# Side-chain preferences of a nanobody modelled against a cupin domain

The target is a cupin type-2 domain-containing protein.

Target sequence: MAVMQKVSIEALARQQLERATASGRNAADTVVGGHERVLRQTVIGMLAGAELGEHENPGEASVYVLKGSVRLVAGDEEWDARTGDLLRIPDVRHSLVALADSAVLLTVAKRP

Starting nanobody, numbered sequentially along its chain: EVQLVESGGGLVQAGGSLRLSCVASGITIAYIEMAWYRQPPGNERDWVATITSRGTYYADSVKGRFTVSRDNAKNTLYLQMNSLEPEDTATYYCWDDLFDIWGQGTLVTVSS

All structures and outcomes described here are model predictions, and none comes from an experiment.

## Round 1: A30K, L98Q, D100A

In the binder's CDR1, A30 grazes target S23, N26 and A27. In CDR3, L98 rests against target A28, T42 and I44, and D100 against target P58. Together the substitutions are expected to reduce affinity, so the starting design remains the current lead. The model cannot place the variant reliably, perhaps because polar glutamine suits leucine's largely nonpolar site poorly.

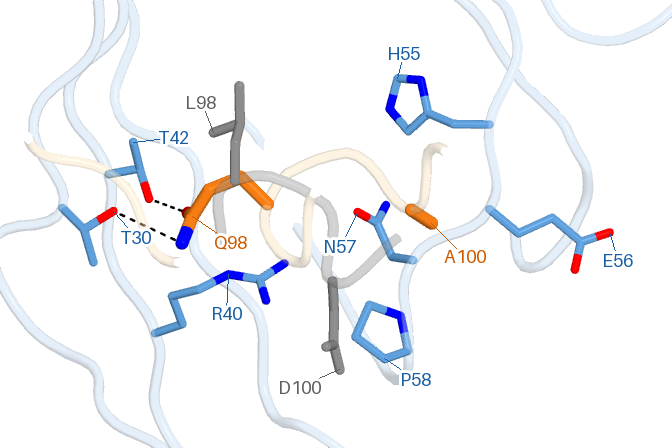
L98Q and D100A near target R40, T42 and P58, with old side chains gray, new ones orange and target residues blue. In every panel, a dashed line is a polar contact in that particular model; a bond that most other predictions lack is treated as absent in the text.

## Round 2: S53G, D97E

S53 in CDR2 brushes target R19, while D97 in CDR3 hydrogen-bonds to target T30 and, through its backbone, to target R40. Predicted affinity is about the same, and the lead stands. Glutamate preserves both bonds, suggesting room for a longer acid.

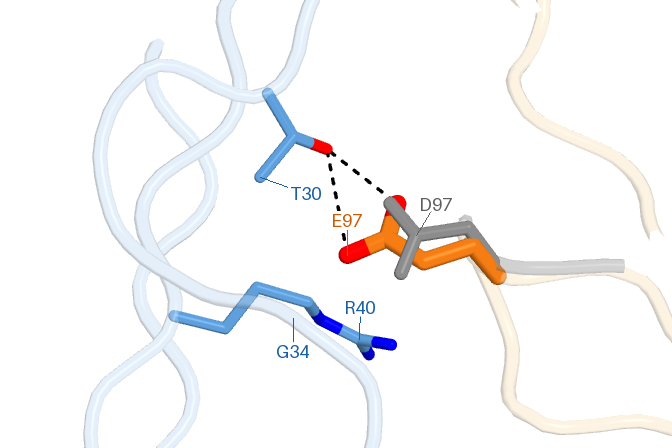
D97E beside target T30, G34 and R40.

## Round 3: G26H, T28D, I32Y

All three sit in CDR1: G26 shares a backbone hydrogen bond with target G53, T28 hydrogen-bonds to target N26, and I32 contacts target A28. By the model, this variant is less likely to bind, and it is dropped. No dependable complex emerges; added bulk or charge may disturb a closely fitted loop.

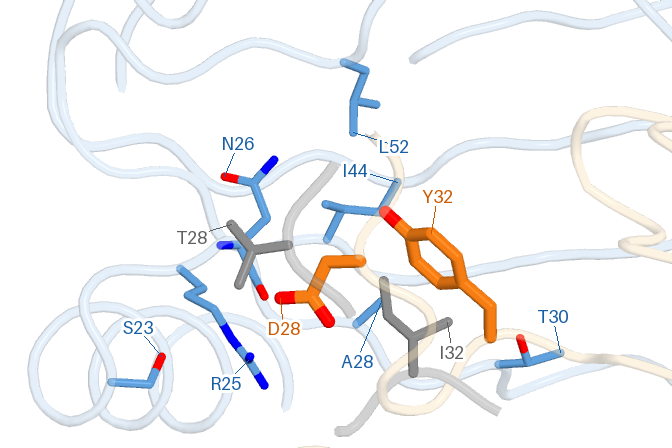
T28D and I32Y near target R25, N26 and A28.

## Round 4: S53A, Y57D, D97N

S53 lightly meets target R19, Y57 in CDR2 has no lasting partner, and D97 bonds to target T30 and R40. The combination is expected to enhance affinity and becomes the current lead. A53 and N97 repeat their predecessors' interactions and D57 makes none, so the contacts leave the gain unexplained.

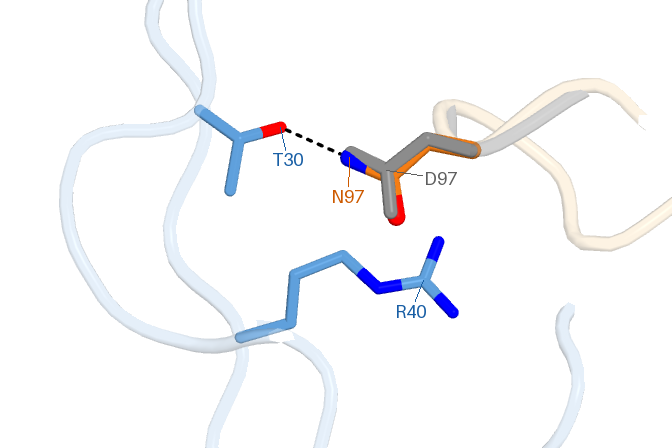
D97N beside target T30 and R40.

## Round 5: Y31F, N97W

Y31 in CDR1 lies against target R19 and A27, and N97 bonds to target T30 and R40. Predicted affinity falls, and neither substitution is kept. F31 retains tyrosine's contacts, whereas W97 spreads over target T30, G33, G34 and R40 without the T30 hydrogen bond. Binder L98 also loses its backbone bond to target R40, making tryptophan the likelier culprit.

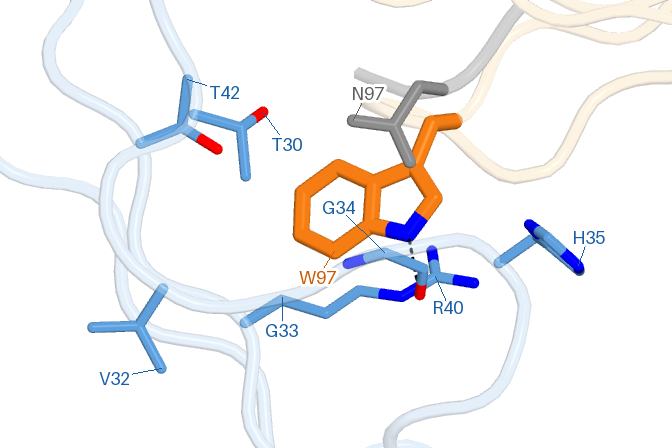
N97W among target T30, G33, G34 and R40.

## Round 6: T28W, Y31H

T28 hydrogen-bonds to target N26, and Y31 covers target R19 and A27. The model finds this pair much less likely to bind, leaving the lead unchanged. Its placement is uncertain, though a large indole may not fit where threonine does.

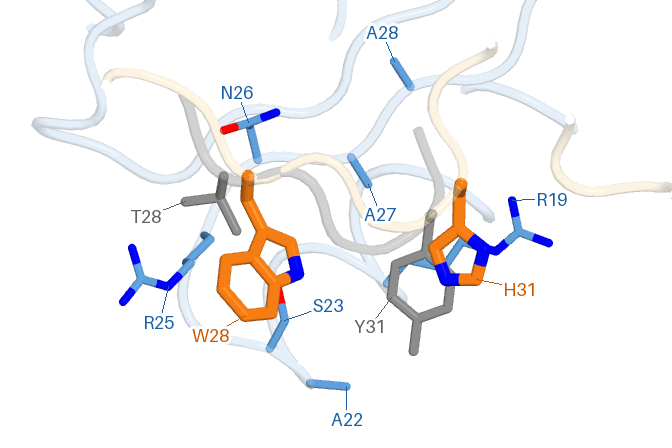
T28W and Y31H near target R19, N26 and A27.

## Round 7: Y31W, A53T

Y31 leans on target R19 and A27, while A53 only just reaches R19. These substitutions are expected to reduce affinity and are set aside. W31 adds a hydrogen bond to the target R19 backbone and T53 meets that residue more fully, but binder V2 loses target H55. A local gain may come at the expense of fit elsewhere.

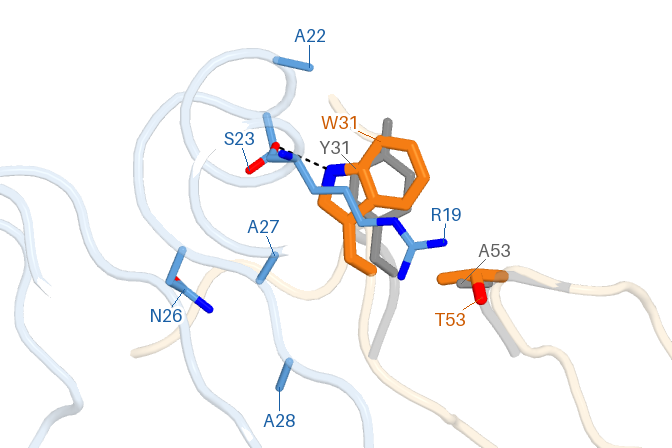
Y31W and A53T around target R19, A22, S23 and A27.

## Round 8: G26F, R54Y

G26 pairs with the backbone of target G53, and R54 in CDR2 forms a salt bridge with target D29. A large loss of affinity is predicted, so the lead holds. The model settles on no clear arrangement. Tyrosine cannot replace the charge, and phenylalanine may obstruct the close approach that glycine permits.

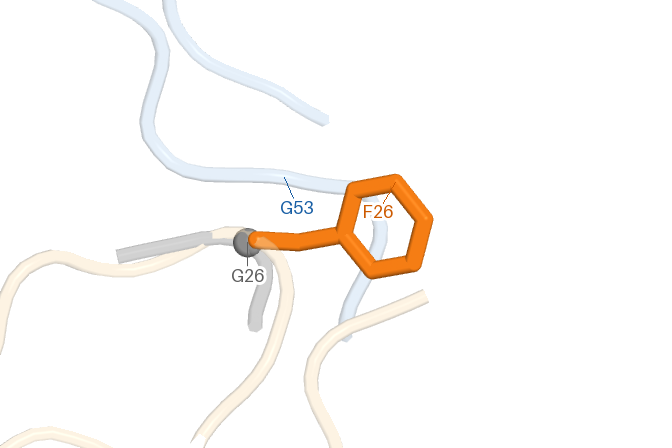
G26F beside target G53.

## Round 9: R54K

This substitution alone replaces the arginine that pairs with target D29. It is expected to leave affinity essentially unchanged, and R54 stays. Lysine makes no persistent contact, which suggests that the bridge is dispensable and casts more suspicion on G26F in round 8.

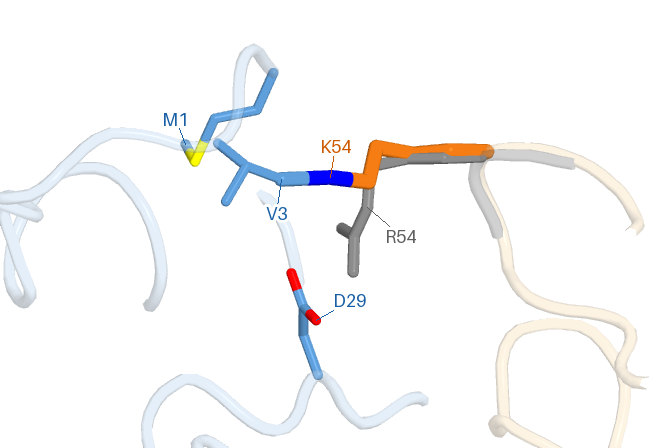
R54K with target M1, V3 and D29.

## Round 10: F99L

F99 in CDR3 nestles against target L52 and H55. Binding is about as likely, by the model, and the lead is retained. Leucine keeps only H55, while binder Y31 gains target S23 and binder T28 loses a bond to target N26. A smaller hydrophobic residue appears adequate.

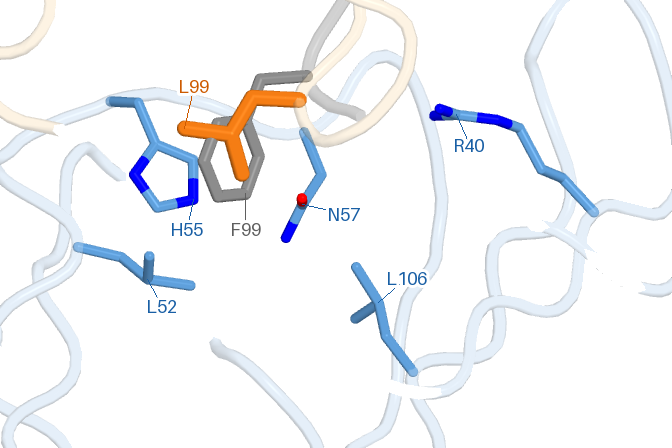
F99L near target L52, H55 and L106.

## Round 11: A30I, N97W

A30 skims target S23, N26 and A27, and N97 bonds to target T30 and R40. The pair is expected to reduce affinity sharply and is discarded. No reliable structure is available to explain this, but both variants carrying W97 fare poorly, and isoleucine may add crowding in CDR1.

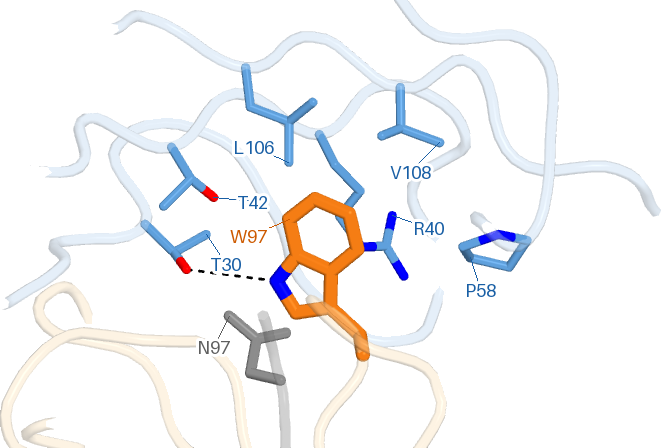
N97W near target T30, R40 and T42.

## Round 12: I27M, Y31N, L98T

I27 in CDR1 contacts target L52, Y31 meets target R19 and A27, and L98 occupies the target's A28, T42 and I44 patch. Predicted affinity hardly moves, and the lead stays. The binder shifts: M27 nearly loses L52, N31 reaches target D29, and T98 hydrogen-bonds to T42. New polar interactions may offset the lost nonpolar ones.

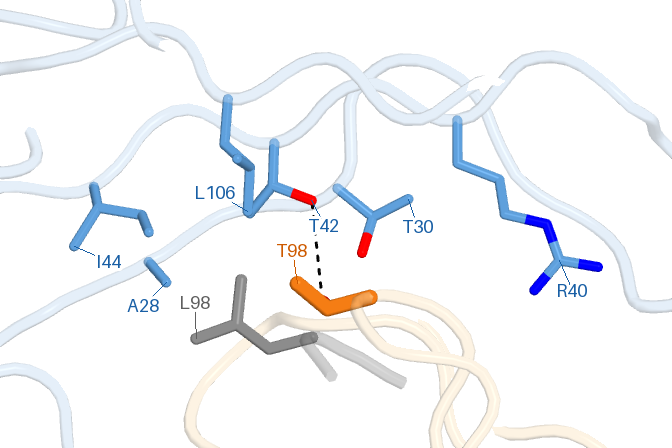
L98T among target A28, T42 and I44.

## Round 13: I32L, L98R

I32 lightly contacts target N26 and A28, while L98 sits against target A28, T42 and I44. This variant is far less likely to bind, by the model, and is not kept. It cannot be positioned with confidence. Arginine plausibly clashes with the nonpolar patch and repels nearby target R40.

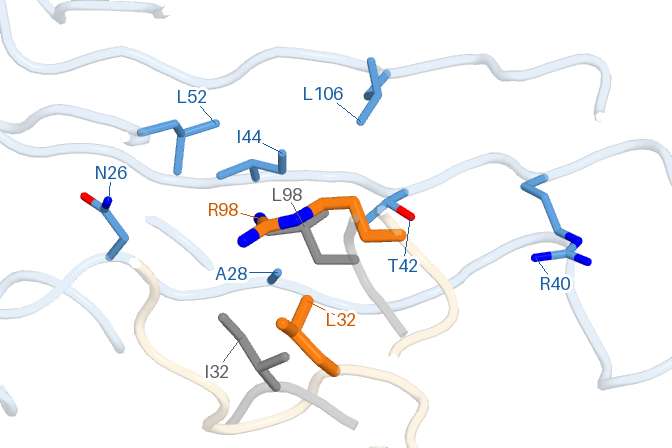
I32L and L98R near target A28, R40, T42 and I44.

## Round 14: W95L

W95, at the start of CDR3, makes only glancing contact with target H35. Leucine is expected to enhance affinity, and this design becomes the current lead. L95 settles against H35, although binder N97 loses its bond to target T30. The gain belongs to this lone substitution, probably because the smaller side chain fits the histidine better.

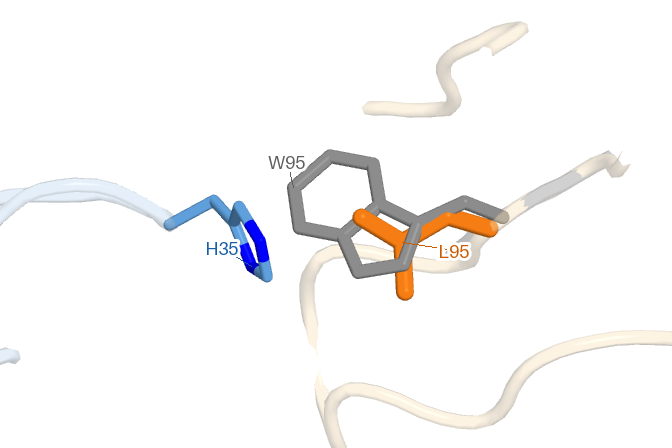
W95L beside target H35.

## Round 15: L95F, F99G

L95 contacts target H35, and F99 contacts target L52 and H55. The model predicts weaker binding, so both are retained. F95 has no stable partner and G99 scarcely reaches H55. The binder moves toward target D29 and T30, breaking links from its framework residues E1 and V2 to target R93, G53 and E54. As with tryptophan, an aromatic ring at position 95 seems to fit less well than leucine.

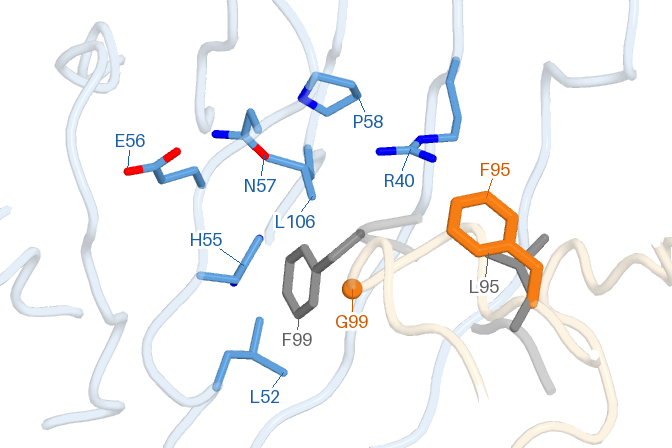
L95F and F99G with target L52, H55 and L106.

## Round 16: T28H, Y31D, L95S

The T28 backbone bonds to target N26, Y31 rests on target R19, and L95 on target H35. These substitutions are expected to reduce affinity greatly and are dropped. H28 meets target R25 instead, D31 stays against R19, and S95 disengages. Lost hydrophobic surface may outweigh new contacts from binder W47 and N97 to target H35 and R40.

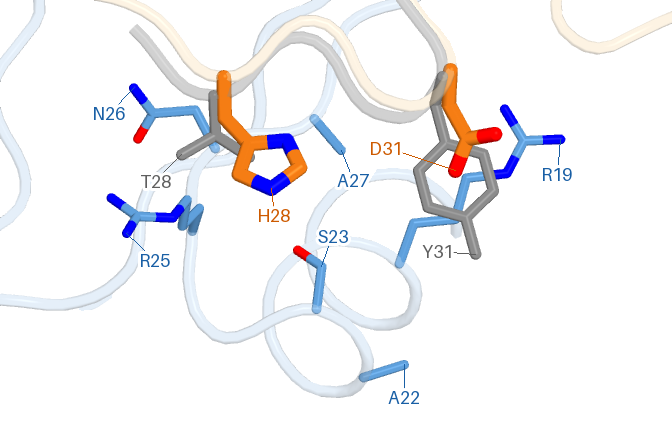
T28H and Y31D near target R19, R25 and N26.

## Round 17: T28S, N97G, F99G

T28 and N97 use their backbones to bond to target N26 and R40, respectively, and F99 lies on target L52 and H55. Little change in affinity is predicted, and the lead stands. G97 keeps its bond, S28 and G99 make only faint contact, and the binder shifts much as in round 15. F99G is thus tolerable in this setting, which hints that L95F drives that earlier loss.

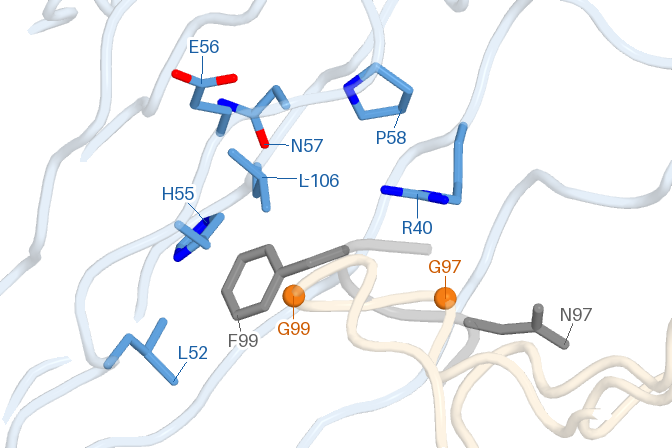
N97G and F99G near target R40, L52 and H55.

## Round 18: D100Q

In the current lead, D100 forms salt bridges with target R40 and K110 and touches target P58. Glutamine makes binding less likely, by the model, so aspartate stays. Q100 keeps P58 but neither bridge, and the binder shifts, losing contacts at E1 and V2. The negative charge probably anchors CDR3 to this basic patch.

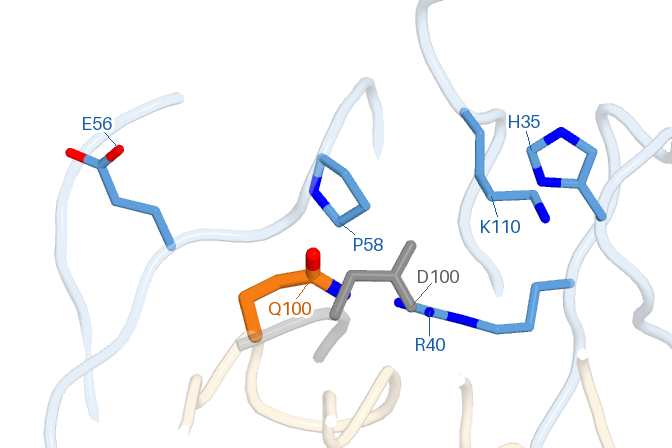
D100Q beside target R40, P58 and K110.

## Round 19: Y31F, A53V

Y31 rests against target R19, which A53 only brushes. The pair is expected to enhance affinity and becomes the current lead. F31 contacts target R19, A22, S23 and A27 and gains a backbone hydrogen bond with target A28, while V53 presses against R19. Nonpolar side chains may seat better along this helix and strand, though neither substitution is tested alone.

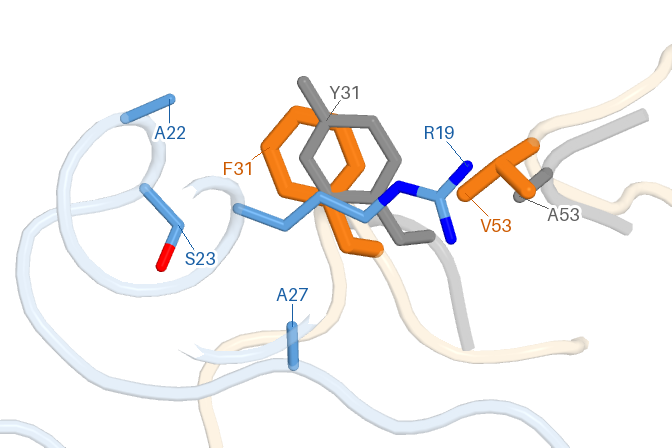
Y31F and A53V around target R19, A22, S23 and A27.

## The final design and what the target favors

The best design overall comes from round 19 and carries Y31F, S53V, Y57D, W95L and D97N. Its interface is modelled with confidence, and it is predicted to be far more likely to bind than the starting nanobody.

Final sequence: EVQLVESGGGLVQAGGSLRLSCVASGITIAFIEMAWYRQPPGNERDWVATITVRGTDYADSVKGRFTVSRDNAKNTLYLQMNSLEPEDTATYYCLDNLFDIWGQGTLVTVSS

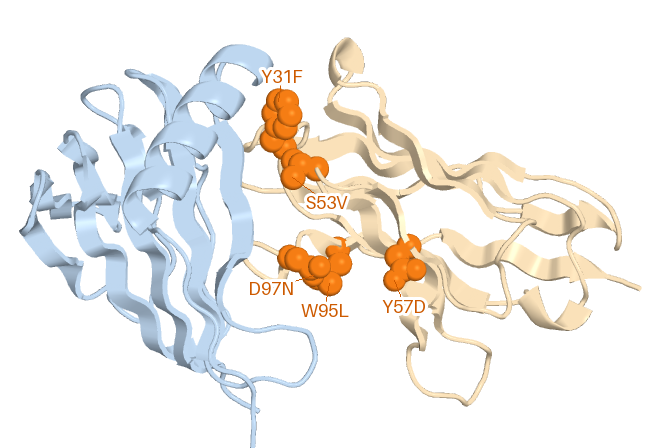
The final complex, with the target pale blue, the binder pale orange and side chains that differ from the start as orange spheres.

The predictions favor a binder with leucine at 95 beside target H35 and an acid at 100 facing target R40, the preferences best supported by single substitutions. They also favor nonpolar F31 and V53 together around target R19. Binder L98 covers target A28, T42 and I44, while E1, V2 and G26 hold the interface near target R93 and G53 to H55. Compact residues seem to suit binder positions 26, 28 and 97, which bond through their backbones; positions 54 and 99 appear more forgiving.

The predictions disfavor neutralizing binder D100. With less certainty, since these changes come in combinations, they also disfavor bulky residues at binder positions 26, 28, 30 and 97, arginine or glutamine at 98, and phenylalanine or serine at 95.